# Side-chain changes in a nanobody modelled against a prophage protein

The nanobody covers a largely helical surface on a prophage protein from Enterobacteriaceae, where exposed hydrophobic side chains lie between charged ones. The effects on binding described here, like the structures, come from computation rather than measurement.

Target sequence: MIKTYDVHMDPLERTSQIITLTEVINDILVSNSPSRDEKLKALLAILDLAVRDVHFLLEGGEMSGKRGATNE

Starting nanobody: QVQLQESGGGLVQAGGSLRLSCAGSGRTLSTYTLAWFRQAPGKEREFVSSINSSGTGTVYRDSVKGRFTIARDNAANAVYLQMNSLKPEDTAVYYCAAFDLGNLQFYWGQGTQVTVSS

Co-folded model of the target and the binder:
């Protein structure tokens, strides 16, 4: 059985994960944590990059398995 | 579960360069957003840089832009941080991190010490 290791990079699934991430970011935004600002910086960077991955996929790009070098 | 191990830290003079490496095991890094964080004594762990799964985007903390470059090598199952024009304020333990969008968790390495002397 041949498996493609990037088959689970479905843009619809990724956008669902991004929706959940925005909810986590909102929870942190209203928190009193001293590390709040650093958590927000990190998660906003993650969000930015996740959206860019989705955009790449929707343009017909291939995630990480483009050359097949790391995974069969 | 993915495991991460950093290397390449050390003592360097201000203005010098270091290249940090982070090797992944247990799982391929190819589907993760990868990042570097750092923590100086008595300070909170802070974001330094990240690179997405597709390699099409990077983000840098403002204080390291133009000096640090993040890169990933999926064939080597690794991520790197090239640090140029180092300053004493860059002194910290540097942590490699992988972020799994599926479960919204960071997976962390053990850290590597970078010390920049004036």
């Amino acid at each position: 059985m041949i498996k493609t290791y990037d088959v689970h990079m479905d843009p619809l699934e990724r956008t669902s994960q991004i929706i959940t991430l925005t909810e986590v970011i909102n929870d942190i935004l209203v928190s009193n944590s001293p590390s709040r600002d650093e958590k927000l910086k990190a998660l906003l960077a993650i969000l930015d990059l996740a959206v860019r991955d989705v955009h790449f996929l929707l343009e017909g790009g291939e995630m990480s398995g483009k050359r097949g070098a790391t995974n069969e | 579960q993915v495991q991460l191990q950093e290397s390449g830290g050390g003592l360097v003079q201000a203005g010098g360069s270091l290249r940090l490496s982070c090797a992944g095991s247990g799982r391929t890094l190819s589907t993760y957003t990868l990042a570097w964080f750092r923590q100086a004594p008595g300070k909170e762990r802070e974001f330094v840089s990240s690179i997405n799964s597709s390699g099409t985007g990077t983000v840098y903390r403002d204080s390291v832009k133009g000096r640090f470059t993040i890169a990933r090598d999926n064939a080597a199952n690794a991520v790197y941080l090239q640090m140029n024009s180092l300053k004493p304020e860059d002194t910290a333990v540097y942590y490699c991190a992988a972020f799994d969008l599926g479960n919204l968790q960071f997976y962390w390495g053990q850290g590597t010490q970078v010390t920049v002397s004036s």

Numbering is sequential along each chain, without an antibody scheme. Of the nanobody's binding loops, CDR2 initially lies against target Leu49, Asp53 and Phe56, while CDR3 reaches from Arg14 and Leu21 across to Ile46. The framework covers target Glu38, Ala42 and Ala45. Each mutant is made from, and compared with, the best design so far, called the parent.

## 1. Thr56 to Glu

Nanobody Thr56, in CDR2, rests against target Phe56. With Glu here, the modelled interface deteriorates sharply. No reliable pose emerges; a carboxylate may be poorly suited to a site beside an aromatic ring and near target Asp53.

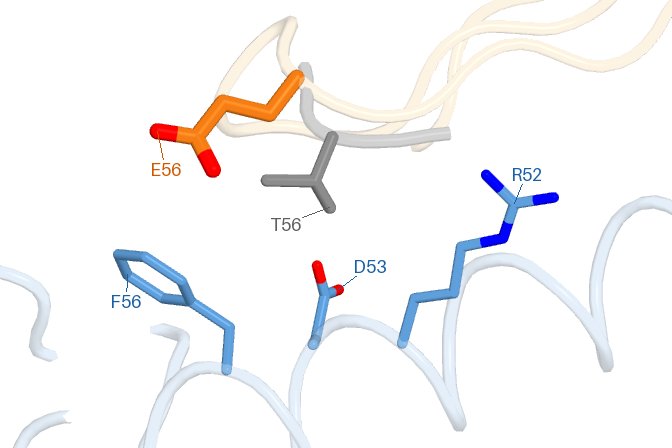
Thr56 to Glu near target Arg52, Asp53 and Phe56, with the old side chain gray, the new one orange and target residues blue. Throughout, dashed lines are the polar contacts of just the one model drawn; the text goes by what most predictions agree on, which may be fewer bonds.

## 2. Thr58 to Pro

Thr58, also in CDR2, only grazes target Leu49. Computed binding goes down steeply, and the mutant cannot be placed with confidence. Proline removes a backbone NH and restricts the chain, which could distort CDR2.

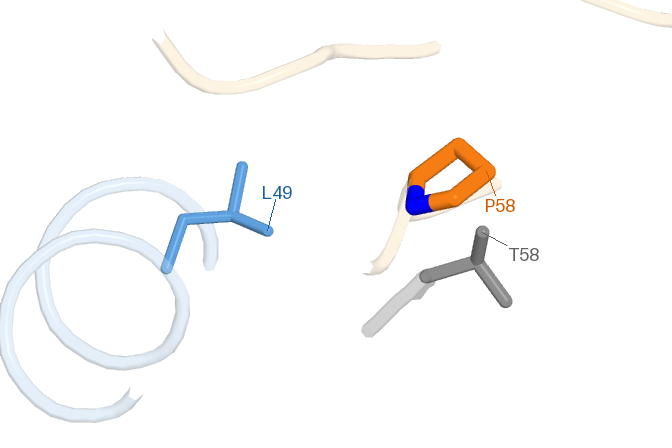
Thr58 to Pro, with target Leu49.

## 3. Thr58 to Tyr

An aromatic ring replaces the same threonine at the edge of target Leu49. The modelled interface deteriorates. Tyr58 gains no further grip on Leu49, the pose shifts, and backbone hydrogen bonds from nanobody Thr31 to target Arg14 and from nanobody Ser53 to target Asp53 disappear. The ring seems to disturb the fit without adding useful packing.

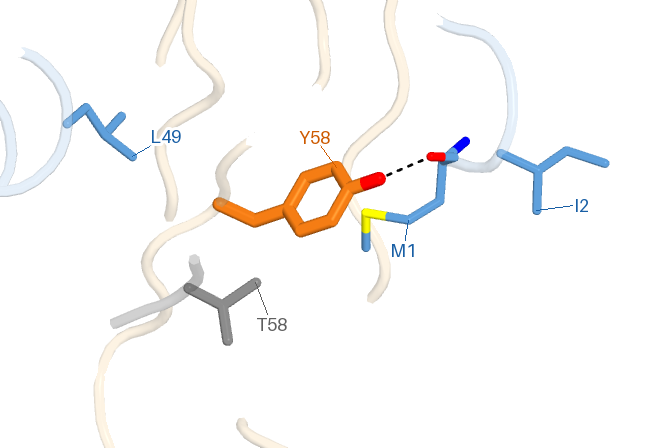
Thr58 to Tyr, with target Met1, Ile2 and Leu49.

## 4. Gly57 to Ile

Gly57 in CDR2 lightly brushes target Leu49 and Arg52. Isoleucine brings a large fall in computed binding. No dependable pose is found, perhaps because a bulky, branched side chain exceeds the room available.

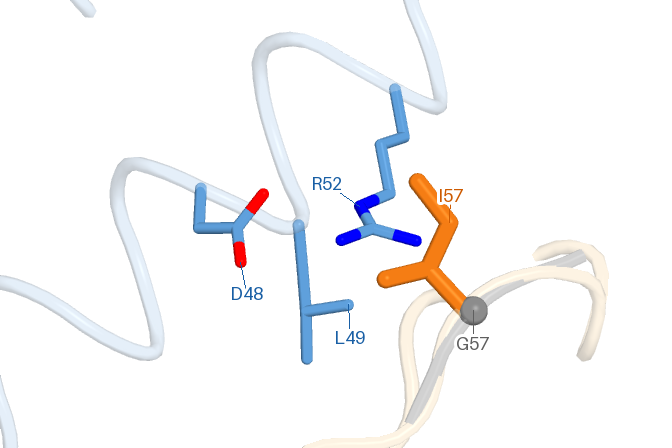
Gly57 to Ile, laid onto the parent's pose, with target Asp48, Leu49 and Arg52.

## 5. Thr28 to Ala

Thr28 in CDR1 has no lasting contact with the target. Computed binding is essentially unchanged, and the parent stays. Ala28 is equally uninvolved. The bond from nanobody Thr31 to target Arg14 is lost, which suggests it contributes little.

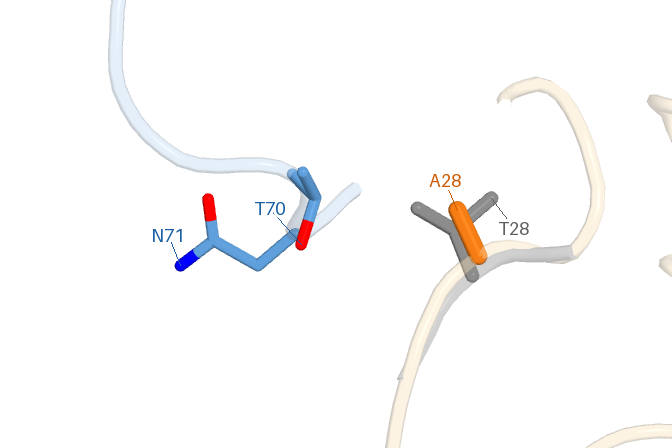
Thr28 to Ala, with target Thr70 and Asn71.

## 6. Leu101 to Phe

Leu101 in CDR3 nestles against target Arg14, Gln17 and Ala50. The modelled interface improves, and this mutant becomes the parent. Phe101 keeps those neighbours and also reaches target Ile46, so the larger ring probably fills the space between the helices better. Elsewhere, nanobody Thr33 gains contact with target Leu49, while Thr31 loses its bond to target Arg14.

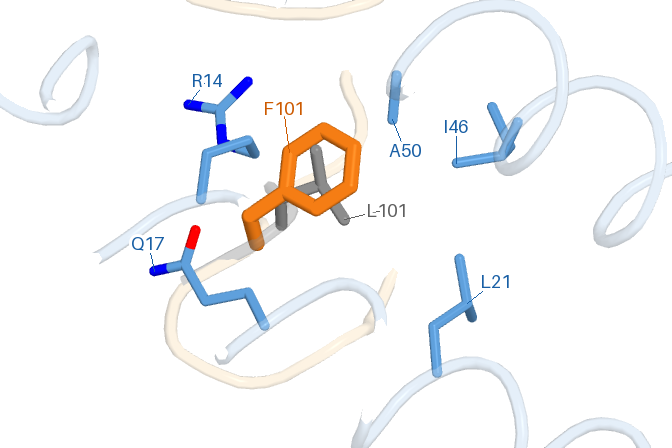
Leu101 to Phe, with target Arg14, Gln17, Leu21, Ile46 and Ala50.

## 7. Phe99 to Leu and Phe101 to Lys

In CDR3, Phe99 covers target Leu43 and Ile46, and Phe101 spans Arg14, Gln17, Ile46 and Ala50. With both replaced, computed binding goes down heavily and the pose becomes uncertain. Leucine offers less surface, and lysine would bring a positive charge to a partly hydrophobic site beside target Arg14. Either change could be responsible.

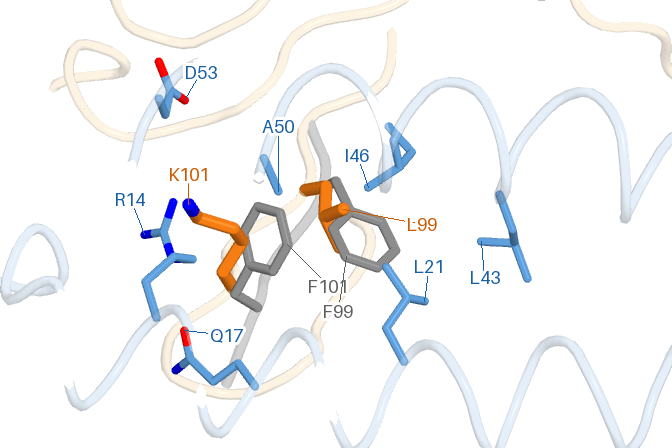
Phe99 to Leu and Phe101 to Lys, laid onto the parent's pose, with target Arg14, Leu43, Ile46 and Ala50.

## 8. Ser53 to Asp and Thr58 to Arg

Nanobody Ser53 hydrogen-bonds to target Asp53 through both backbone and side chain, whereas Thr58 skims target Leu49. The modelled interface deteriorates severely, leaving no trustworthy pose. The new aspartate may repel the target's, but the arginine could also contribute.

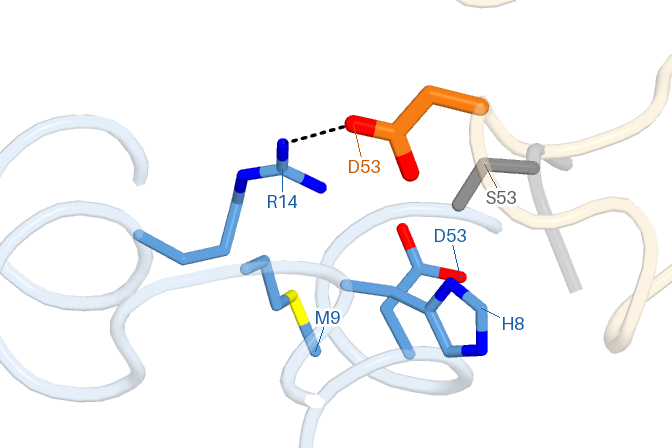
Ser53 to Asp, with target His8, Met9, Arg14 and Asp53.

## 9. Thr33 to Val and Gly57 to Ala

Thr33 in CDR1 sits on target Ile46 and Leu49, and Gly57 makes glancing contact with Leu49 and Arg52. Computed binding goes up, and both changes are carried forward. Val33 keeps the same partners with a methyl in place of a hydroxyl, plausibly a better match for them. Ala57 settles against target Arg52, apparently fitting where isoleucine did not. This mutant alone cannot apportion the gain.

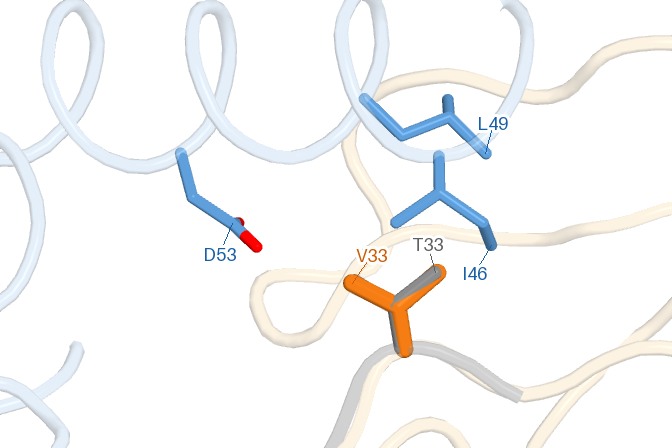
Thr33 to Val, with target Ile46, Leu49 and Asp53.

## 10. Ile51 to Phe

Ile51, at the start of CDR2, has only marginal contact with target Leu49. Phenylalanine makes the modelled interface deteriorate. Contact with Leu49 stays marginal, and nanobody Phe47 loses its backbone hydrogen bond to target Glu38. The added bulk may unsettle the nanobody's own packing.

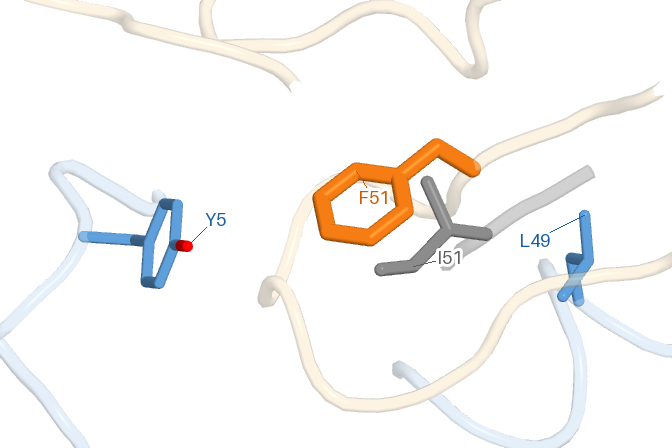
Ile51 to Phe, with target Tyr5 and Leu49.

## 11. Ser53 to Arg

Arginine replaces the nanobody serine that hydrogen-bonds to target Asp53. Computed binding goes down drastically, with no credible pose. Although its charge complements Asp53, arginine may be too long for this site, and it could be repelled by target Arg14.

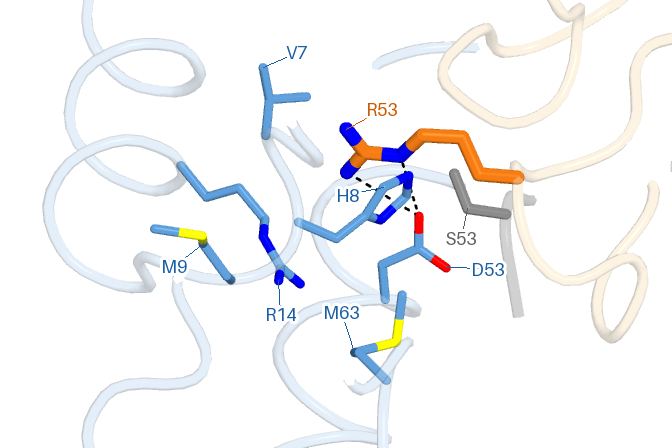
Ser53 to Arg, with target Val7, His8, Met9, Arg14, Asp53 and Met63.

## 12. Thr58 to Lys

Thr58 still lies at the fringe of target Leu49. With lysine, computed binding goes down. Lys58 touches Leu49 just as faintly, so the contacts offer no explanation. Since every replacement here fares worse, threonine may help support the local backbone.

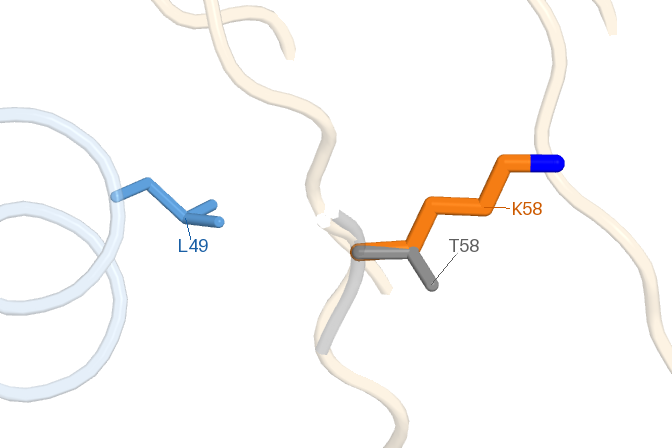
Thr58 to Lys, with target Leu49.

## 13. Thr56 to Ser

This change removes a methyl from the threonine lying against target Phe56. The modelled interface deteriorates. Ser56 still touches the ring, but presumably with less nonpolar surface, a shortcoming that could also apply to glutamate.

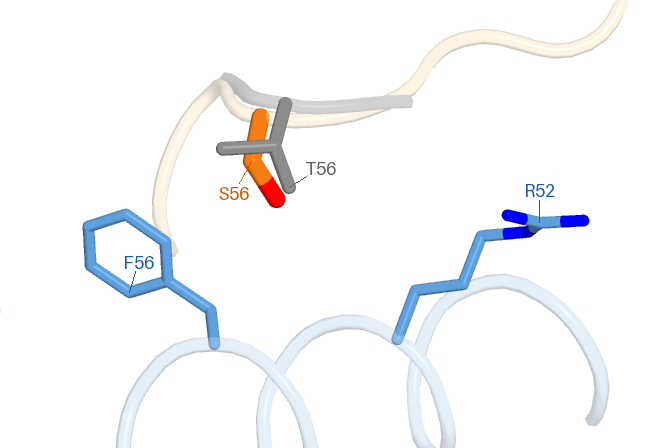
Thr56 to Ser, with target Arg52 and Phe56.

## 14. Ser54 to Ala

Ser54 in CDR2 hydrogen-bonds to target Asp53 through its backbone and hydroxyl, and contacts Phe56 and Met63. Computed binding goes up, making this the new parent. Ala54 gives up the hydroxyl bond and Met63, keeps the other contacts, and gains a backbone-to-backbone hydrogen bond with target Tyr5. A small nonpolar residue may let the target's N-terminal segment lie closer.

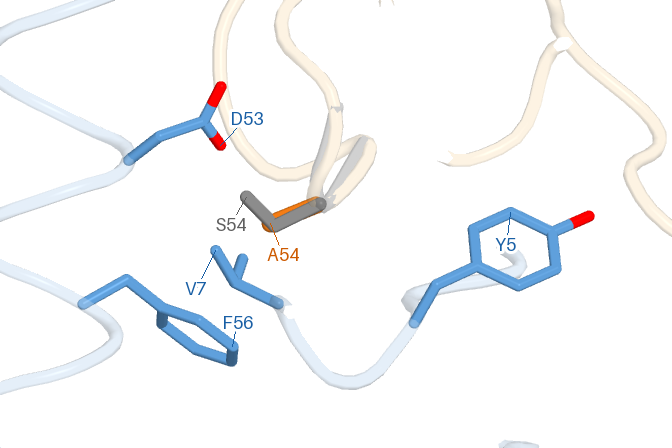
Ser54 to Ala, with the parent laid onto the new pose, beside target Tyr5, Val7, Asp53 and Phe56.

## 15. Val33 to Thr

Val33, resting on target Ile46 and Leu49, reverts to threonine while Ala57 remains. The modelled interface deteriorates greatly. Thr33 has the same neighbours, but a salt bridge between nanobody Asp73 and target Lys3 is lost. This isolates a benefit of valine in the current parent, probably because a hydroxyl is costly to bury against hydrophobic residues.

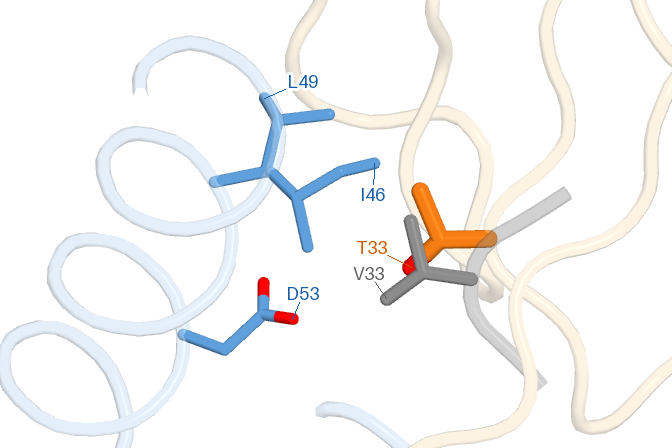
Val33 to Thr, with target Ile46, Leu49 and Asp53.

## 16. Leu104 to Gln

Leu104 in CDR3 leans on target Thr20 and Leu21. Computed binding holds about level, and the parent is retained. Gln104 preserves both contacts and hydrogen-bonds to the backbone of target Gln17, while nanobody Glu44 comes against the like-charged target Glu38. The gains and costs may cancel.

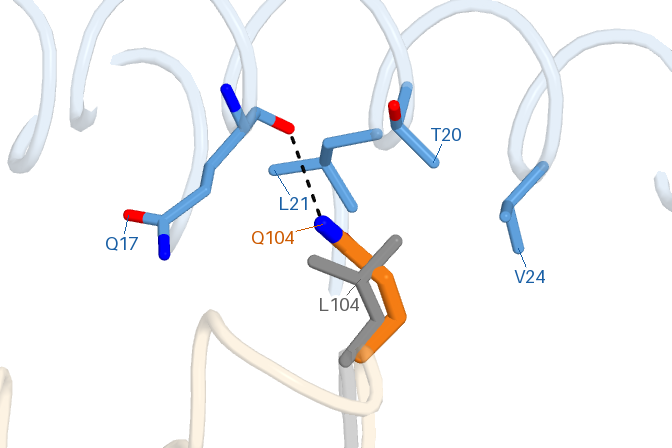
Leu104 to Gln, with target Gln17, Thr20, Leu21 and Val24.

## 17. Phe101 to Leu

Phe101, which contacts target Arg14, Gln17, Ile46 and Ala50, returns to leucine. Computed binding goes down. Leu101 falls short of Ile46, supporting the inference that the ring's extra reach matters.

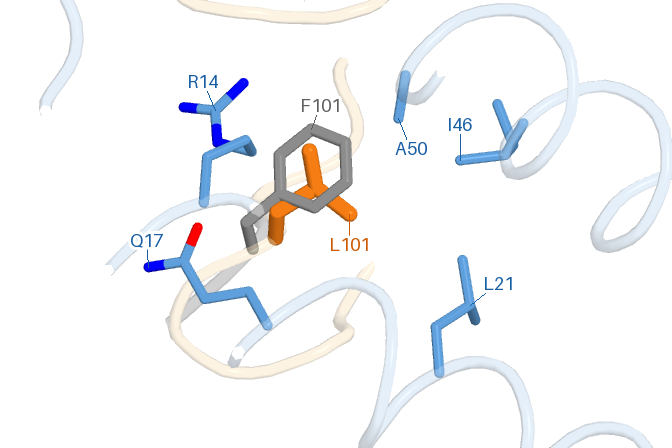
Phe101 to Leu, with target Arg14, Gln17, Leu21, Ile46 and Ala50.

## The resulting design

The best design is mutant 14, which combines Thr33 to Val, Ser54 to Ala, Gly57 to Ala and Leu101 to Phe. Its interface is confidently modelled, and its predicted binding is far better than the starting nanobody's.

Final nanobody: QVQLQESGGGLVQAGGSLRLSCAGSGRTLSTYVLAWFRQAPGKEREFVSSINSAGTATVYRDSVKGRFTIARDNAANAVYLQMNSLKPEDTAVYYCAAFDFGNLQFYWGQGTQVTVSS

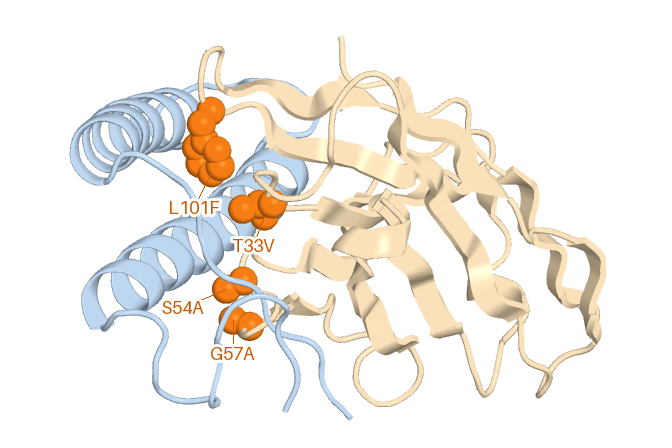
The whole final complex, with the target pale blue, the nanobody pale orange and side chains that differ from the start as orange spheres.

## What the target wants from a binder

The predictions favor hydrophobic cover over target Ile46 and Leu49, with valine at nanobody position 33 and an aromatic ring at 101 that reaches Ile46. Nanobody Phe99 shares this patch but is never tested alone. Nanobody position 104 accepts leucine or glutamine.

Around target Arg52, Asp53 and Phe56, they favor compact CDR2 side chains: Ser53 for hydrogen bonding, Ala54 and Thr56 against the aromatic ring, and a small residue at 57. The framework adds contacts that are not directly tested, including salt bridges from Arg61 to target Glu38 and from Asp73 to target Lys3, and backbone bonds from Arg72 and Asn74 to target Tyr5.

The predictions argue against a polar group at nanobody position 33, charge at 53 or 56, and added bulk at 51 or 57. They also favor keeping Thr58, despite its faint contact with the target.